Biochemist: The surface our antibody Fv covers is a patch, mostly strands, on chloroplast translation initiation factor IF-1.

The target is: MKMEKRQNMIELEGLVIEAHPAGFFRVLLDNKKTVLAYISGNIRQNSIRILVGDRVKIELHVCDLTKGRIIHRFRKS

The starting design is: VH: QVQLQESGPGLVKPSQTLSLTCSFSGFSLSTSANAVGWIRQPSGKGLEWLAHIYYKDLKVYNPSLKSRLTISKDTSKNQVSLKITSVTAADTAVYFCARQDNSYSDLDSWGQGTLVTVSS VL: DIQMTQSTSSLSASVGDRVTITCRASQSILIFLNWYQQKPGKAVKLLIYWASNLHSGVPSRFSGSGSGTDYTLTISSLQQEDFATYFCQQTQDFPYTFGQGTKLEIK

The predicted pose of the binder on its target:
Amino acid sequence: MKMEKRQNMIELEGLVIEAHPAGFFRVLLDNKKTVLAYISGNIRQNSIRILVGDRVKIELHVCDLTKGRIIHRFRKS
Amino acid sequence: QVQLQESGPGLVKPSQTLSLTCSFSGFSLSTSANAVGWIRQPSGKGLEWLAHIYYKDLKVYNPSLKSRLTISKDTSKNQVSLKITSVTAADTAVYFCARQDNSYSDLDSWGQGTLVTVSS
Amino acid sequence: DIQMTQSTSSLSASVGDRVTITCRASQSILIFLNWYQQKPGKAVKLLIYWASNLHSGVPSRFSGSGSGTDYTLTISSLQQEDFATYFCQQTQDFPYTFGQGTKLEIK
């Protein structure tokens, strides 16, 4: 039985604009705010490489909007 | 090694458009490693960030001025331009361009600055 | 917008003194704080990036510390060439913002 979806989490989309050391990225969200984002375990396990210019989906906790987790890389439109 | 130099008009009349050019060497905007930013400083005052331009022409503006700002680049010439429309005396400042190292978001090389005076 | 406050606008000290300059952010900027040195008529110089990392070519008497909202720049033994204005800058979020500056005057 699946657990209830995580409460207090939001998902936003944005553009990766900077690559930082240790697997962090600056993501410019569509609302024009930025977040520091790290890759999720699923992204890492699937050997998905995140590059500057990629569109990504970011998972954020409502209590800490300064850090995000990259959970999906969209196809280049 | 990395060098940036601003050029501008020196004197601009109110309501006109201020045009600035940053010529640089020692790095390129054809890669994701770099961005170029514009920063200004009114006499005796602090620094104000104006805009950044990244490779692939992504542009970010200070929202307090964004309707008046246009940043552009010519990657083959290693030049970045900034235009500010409808200038007033509040736009009198020294204008700097600087390279951002995108690994740390730090402005690790600055031009010497160019003074622009808006005078009626 | 994230406001950066340097509570001291001017500070006097003598050669050889240990000097600290403080910078406070209006919200957490994690560690994304840079320090710059400005001398009249000269290009601005990066000193410290990401709160505590010394930029290449900067003398080891400079150091930075802090996290969250409170940050300091320390000069362990002040030299004559350190007469300048020092600015902090946050890069957590746009617009990037600077502190008002702290002018260090040498007696």

Structural biologist: Numbering runs sequentially along each chain. The heavy chain surrounds target E18 and reaches target L15, I17 and V52, while the light chain extends from target H20 and P21 across R26 to K67. Every structure and binding outcome here is computed, and none is measured.

Biochemist: Heavy-chain N102 rests against target E18, and heavy-chain S103 grazes target A19, H20 and P21. Does N102P+S103A send binding up, down or leave it flat?

Structural biologist: Sharply down, in the prediction. No reliable pose emerges. Proline may distort CDR-H3, though the two mutations cannot be separated.

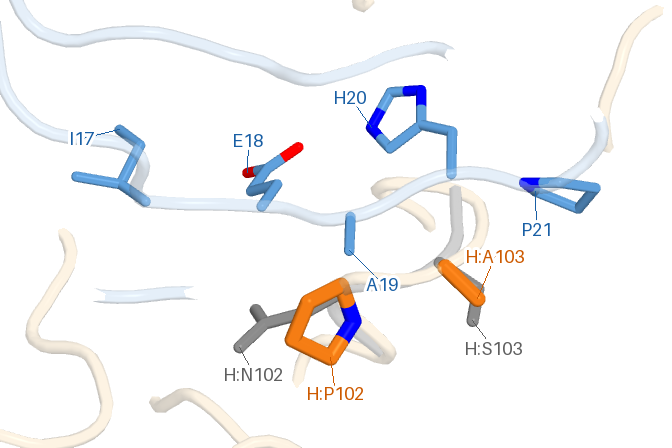
Heavy-chain N102P+S103A near target E18 to P21, with old side chains gray, new ones orange and target residues blue. Only one of the repeated predictions is pictured each time, with dashes for its possible hydrogen bonds; the discussion ignores those that don't recur across predictions.

Biochemist: Heavy-chain Q100 hydrogen-bonds to target E18, and light-chain L30 contacts target T66 and K67. Is heavy-chain Q100K + light-chain L30G at least as good as the incumbent, our starting design?

Structural biologist: No, it is predicted to fall far short, without a dependable placement. Lysine may fit poorly despite its complementary charge, and glycine gives up leucine's packing surface.

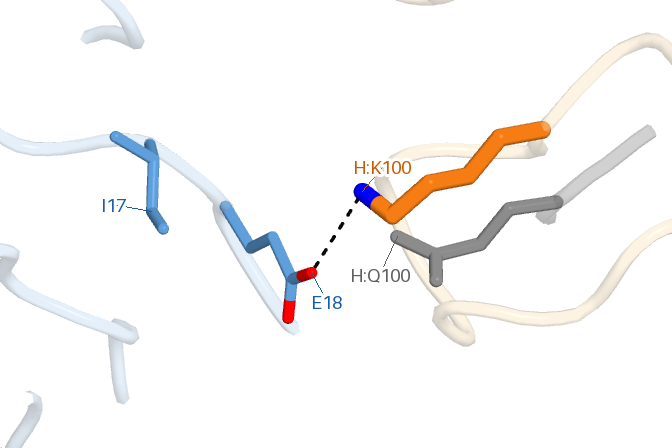
Heavy-chain Q100K beside target I17 and E18.

Biochemist: Back at the loop beside target E18 to P21, would heavy-chain N102G+S103Q improve our hit?

Structural biologist: No, a large predicted setback. The docking is too uncertain to explain it, though glycine might loosen the loop.

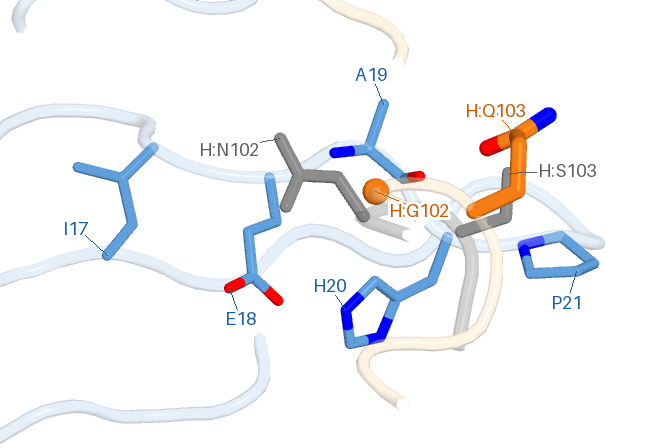
Heavy-chain N102G+S103Q, laid onto the earlier pose, near target E18 to P21.

Biochemist: Heavy-chain S32 touches target V52, and heavy-chain S105 hydrogen-bonds to target E18 and H20. Does S32W+S105K strengthen binding?

Structural biologist: No, modelled binding weakens greatly, with no settled pose. Two small side chains become large, which plausibly crowds the interface.

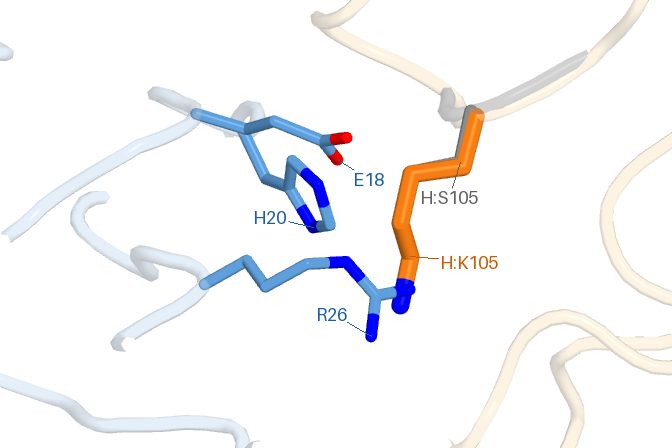
Heavy-chain S105K, laid onto the earlier pose, with target E18, H20 and R26.

Biochemist: Light-chain F32 lies against target L36, and the light-chain Q92 backbone hydrogen-bonds to target R26 and T34. Does F32T+Q92E gain or lose affinity?

Structural biologist: It loses predicted affinity. The glutamate contacts target L36 and forms a salt bridge with target K67, but the threonine hardly reaches L36, and hydrogen bonds to target T34 disappear. The new charge pair apparently cannot repay the losses.

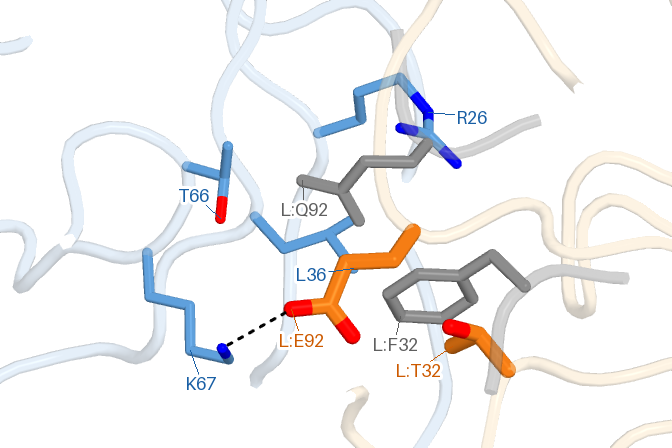
Light-chain F32T+Q92E with target R26, L36, T66 and K67.

Biochemist: Heavy-chain Y55 contacts target V52, while light-chain Y96 only brushes target E18 and R26. Up, down or flat for heavy-chain Y55W + light-chain Y96R?

Structural biologist: Up, as computed, making this the incumbent. The tryptophan spreads over target L15, I17 and V52, and the arginine forms a salt bridge with target E18, although near the positive target R26. The pose shifts, and heavy-chain N102 leaves E18 to touch V52 and pair its backbone with that of target A19. Hydrophobic burial and charge pairing could both contribute.

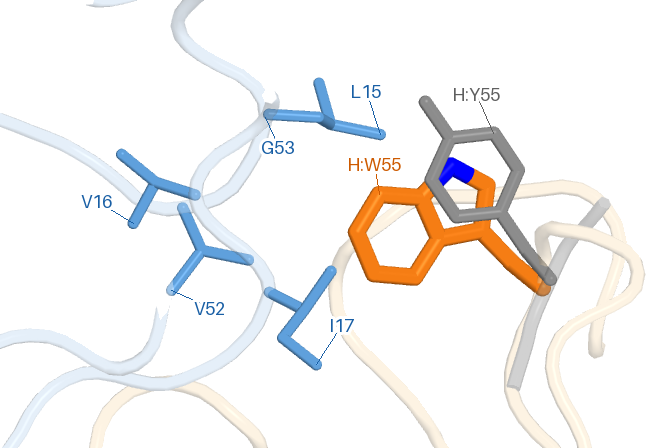
Heavy-chain Y55W near target L15, I17 and V52, with the old binder laid onto the new pose.

Biochemist: Heavy-chain L58 now meets target L28, and the light-chain Q92 backbone bonds to target R26. Does heavy-chain L58I + light-chain Q92L reach the incumbent's level?

Structural biologist: Yes, it is predicted to match it, so the incumbent stays. Both contacts persist, as seems reasonable for a leucine isomer and a bond made through the backbone.

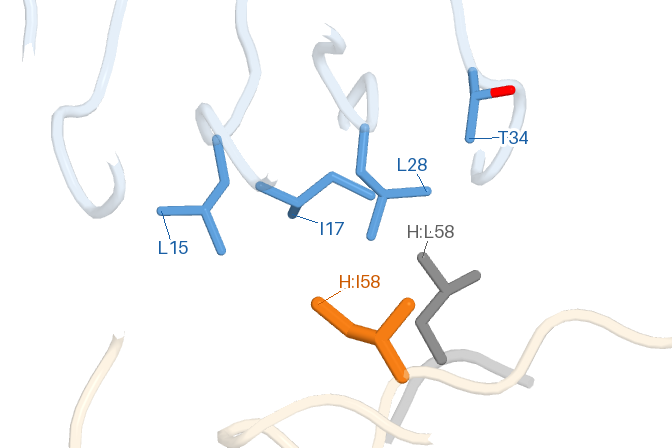
Heavy-chain L58I with target L15, I17, L28 and T34.

Biochemist: Heavy-chain Q100 bonds to target E18, and heavy-chain N102 engages target A19 and V52. Would switching to Q100K+N102E be an improvement?

Structural biologist: No, a major computed setback, with no trustworthy pose. The lysine may again fit badly, and a glutamate near target E18 could be repelled.

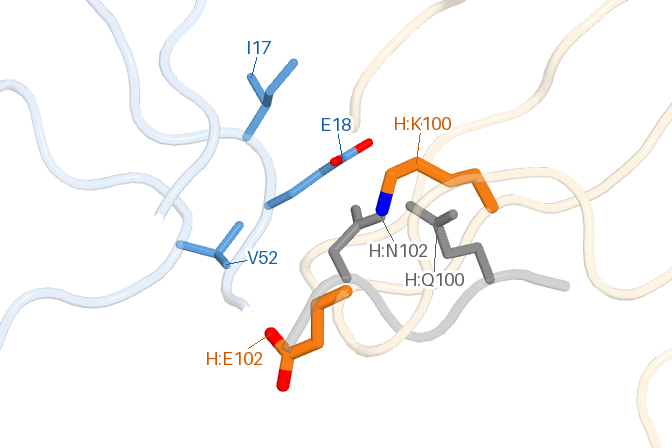
Heavy-chain Q100K+N102E with target I17, E18 and V52.

Biochemist: Light-chain L30 skims target F24, and light-chain F94 lies against target R26. Does L30F+F94V bring stronger binding?

Structural biologist: No, predicted binding is much weaker. The new phenylalanine contacts target A22 and F24, but the valine makes no lasting contact. Losing an aromatic face against the arginine may outweigh the added packing.

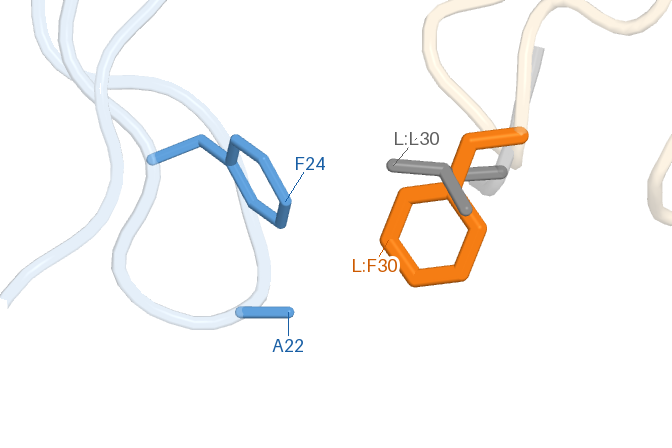
Light-chain L30F with target A22 and F24.

Biochemist: Heavy-chain Y54 covers target I17 and E18 and hydrogen-bonds to the latter, while light-chain Q92 bonds to target R26. Does heavy-chain Y54S + light-chain Q92R gain or lose affinity?

Structural biologist: It is expected to lose a great deal, and no clear pose forms. Serine removes the ring, and arginine adds positive charge near target R26, so either could be responsible.

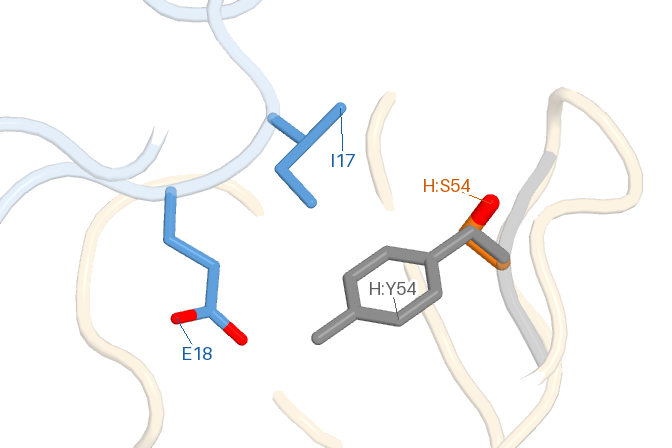
Heavy-chain Y54S, laid onto the earlier pose, with target I17 and E18.

Biochemist: Light-chain F32 now nestles among target H20, P21, F24 and L36, with light-chain Q92 still bonded to target R26. Is F32M+Q92L up, down or flat?

Structural biologist: Up in the prediction, and both mutations carry forward. Each position keeps its partners, so the contacts do not explain the gain. Flexible methionine might simply fit that patch more closely.

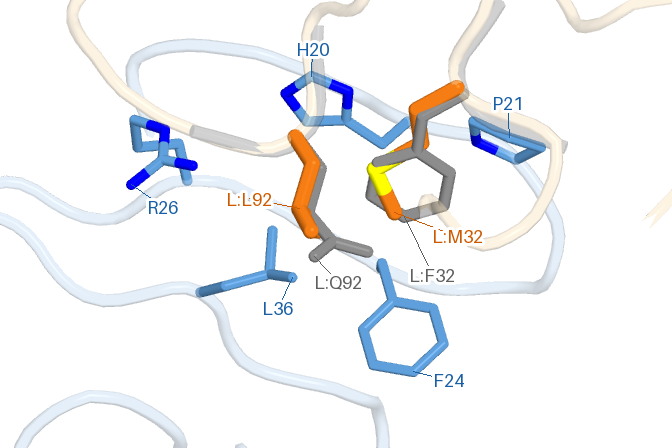
Light-chain F32M+Q92L with target H20, P21, F24, R26 and L36.

Biochemist: Heavy-chain L58 contacts target L28, and light-chain I31 contacts target P21. Does heavy-chain L58I + light-chain I31N clear the incumbent's bar?

Structural biologist: Yes, it is predicted to surpass it, and becomes the incumbent. The new isoleucine keeps target L28, while the asparagine scarcely reaches target P21. No new contact accounts for the gain. The earlier flat design containing L58I hints at I31N, but does not isolate it.

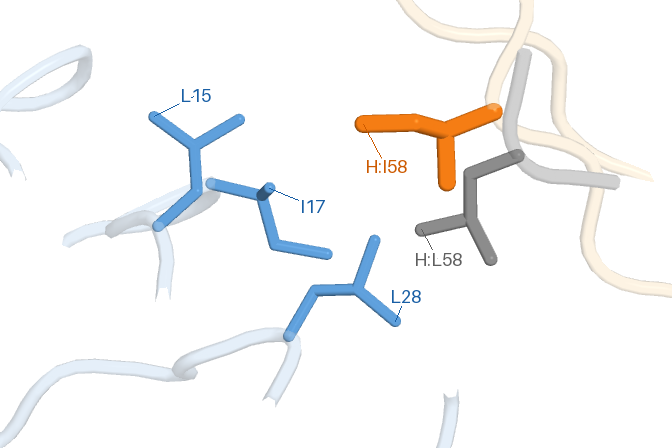
Heavy-chain L58I with target L15, I17 and L28.

Biochemist: Heavy-chain W55 spans target L15, I17, V52 and G53, and the light-chain L92 backbone bonds to target R26. Would reverting them, heavy-chain W55Y + light-chain L92Q, improve our hit?

Structural biologist: No, a large modelled setback. The glutamine adds bonds to target T34 and T66, but the tyrosine only grazes target V52. The pose shifts, and heavy-chain N102 loses its bond to target A19. Since light-chain R96 is still present, it seems unable to hold the pose alone, and the tryptophan is a plausible anchor.

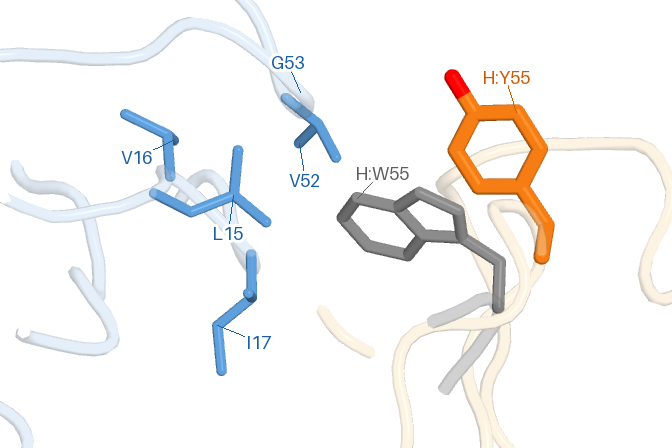
Heavy-chain W55Y with target L15, I17, V52 and G53.

Biochemist: Heavy-chain N102 engages target A19 and V52, and light-chain F94 meets target R26. Does heavy-chain N102F + light-chain F94M bind more strongly?

Structural biologist: No, computed binding weakens markedly. The methionine retains target R26, but the new phenylalanine moves against target E18, and heavy-chain S105 loses its bonds to target A19 and H20. The bulky ring may displace CDR-H3.

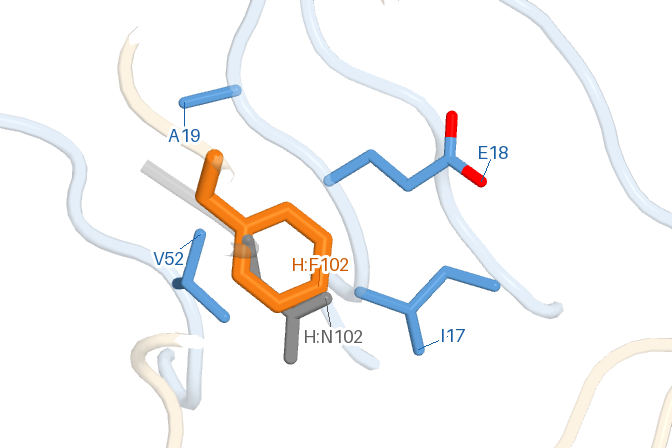
Heavy-chain N102F with target I17, E18, A19 and V52.

Biochemist: With heavy-chain Y54 on target I17 and E18, and light-chain F94 on target R26, does heavy-chain Y54W + light-chain F94D gain or lose affinity?

Structural biologist: It loses predicted affinity. The tryptophan keeps the packing but hydrogen-bonds to the target I17 backbone instead of E18. The aspartate finds no stable partner, despite a charge complementary to target R26. Either lost interaction could matter.

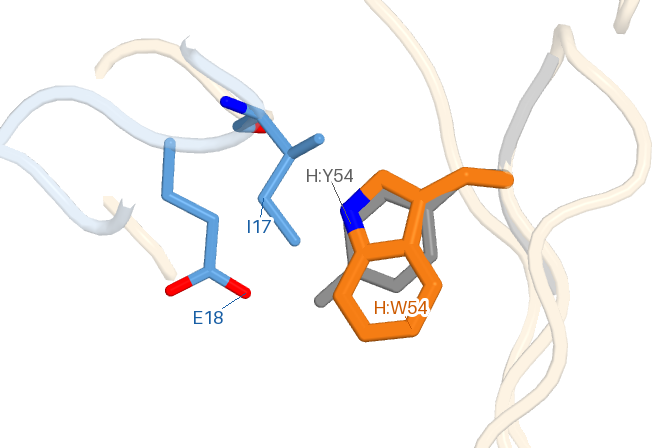
Heavy-chain Y54W with target I17 and E18.

Biochemist: The heavy-chain N102 backbone bonds to target A19, and the light-chain T91 backbone to target R26. Up, down or flat for heavy-chain N102Y + light-chain T91E?

Structural biologist: Far down, as modelled. The tyrosine only brushes target A19 and V52. The glutamate keeps the backbone bond and gains a hydrogen bond to target H20, while heavy-chain S105 loses its own, suggesting competition for that histidine.

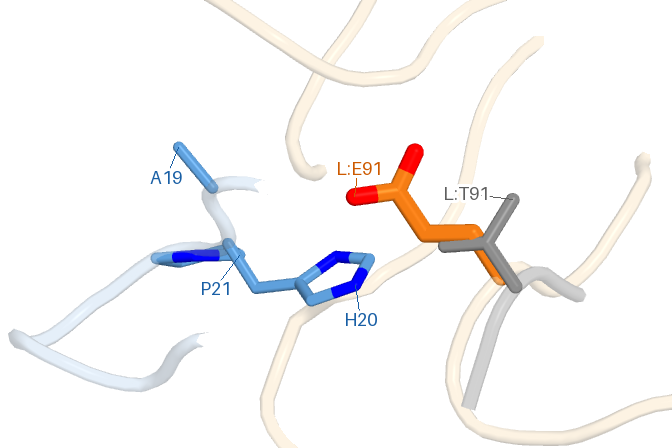
Light-chain T91E with target A19, H20 and P21.

Biochemist: Heavy-chain N102 holds target A19 and V52, which heavy-chain S103 touches lightly. Is N102L+S103V at least as good as the incumbent?

Structural biologist: No, it is predicted to fall short. The leucine keeps the backbone bond but leaves target V52. Heavy-chain Y104 now engages target A19, H20 and P21, while heavy-chain S105 loses its bonds there, apparently a poor trade.

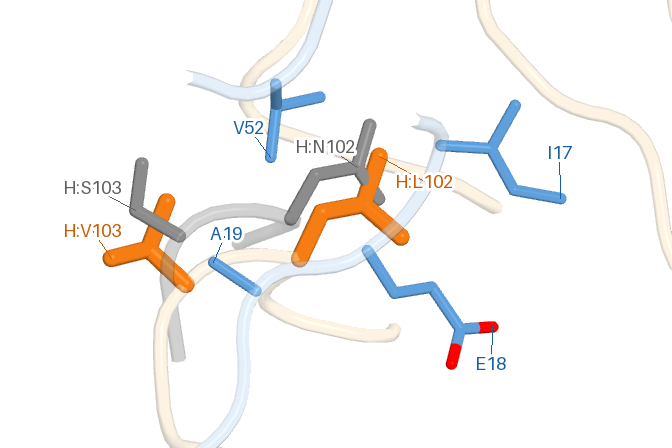
Heavy-chain N102L+S103V with target I17, E18, A19 and V52.

Biochemist: Which design is best overall?

Structural biologist: The one carrying heavy-chain Y55W+L58I and light-chain I31N+F32M+Q92L+Y96R. It is predicted to bind far better than the start, with a confidently modelled interface.

Its sequence is: VH: QVQLQESGPGLVKPSQTLSLTCSFSGFSLSTSANAVGWIRQPSGKGLEWLAHIYWKDIKVYNPSLKSRLTISKDTSKNQVSLKITSVTAADTAVYFCARQDNSYSDLDSWGQGTLVTVSS VL: DIQMTQSTSSLSASVGDRVTITCRASQSILNMLNWYQQKPGKAVKLLIYWASNLHSGVPSRFSGSGSGTDYTLTISSLQQEDFATYFCQQTLDFPRTFGQGTKLEIK

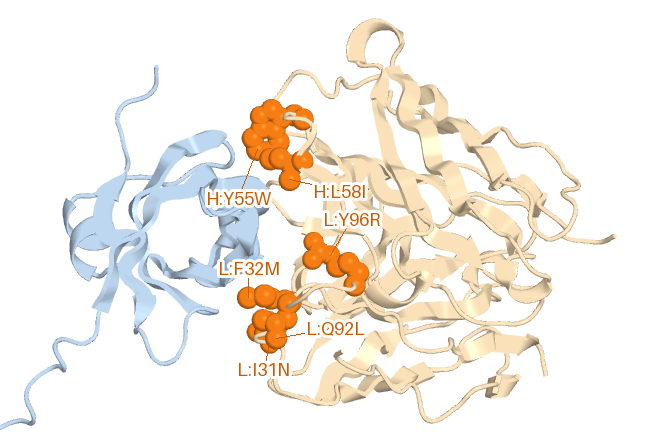
The whole final complex, with the target pale blue, the binder pale orange and side chains that differ from the start as orange spheres.

Biochemist: What does this target want from a binder?

Structural biologist: The predictions favor tryptophan at heavy-chain 55, covering the hydrophobic patch of target L15, I17 and V52, with an aliphatic residue at heavy-chain 58 against target L28. Around target E18, they favor hydrogen bonds from heavy-chain Y54 and Q100 and a salt bridge from light-chain R96. Small polar heavy-chain N102 and S105 secure the strand at target A19 and H20.

On the other side, light-chain M32 and W50 supply nonpolar surface around target H20 and P21. Target R26 takes the aromatic ring of light-chain F94 and backbone bonds from light-chain T91 and L92.

The predictions argue against replacing heavy-chain N102 or Y54 or light-chain F94, and against lysine at heavy-chain 100 or 105, though these mutations all come in pairs, so individual blame is uncertain. Above all, they favor preserving the packing and backbone bonds, since an opposite charge placed nearby does not reliably make up for losing them.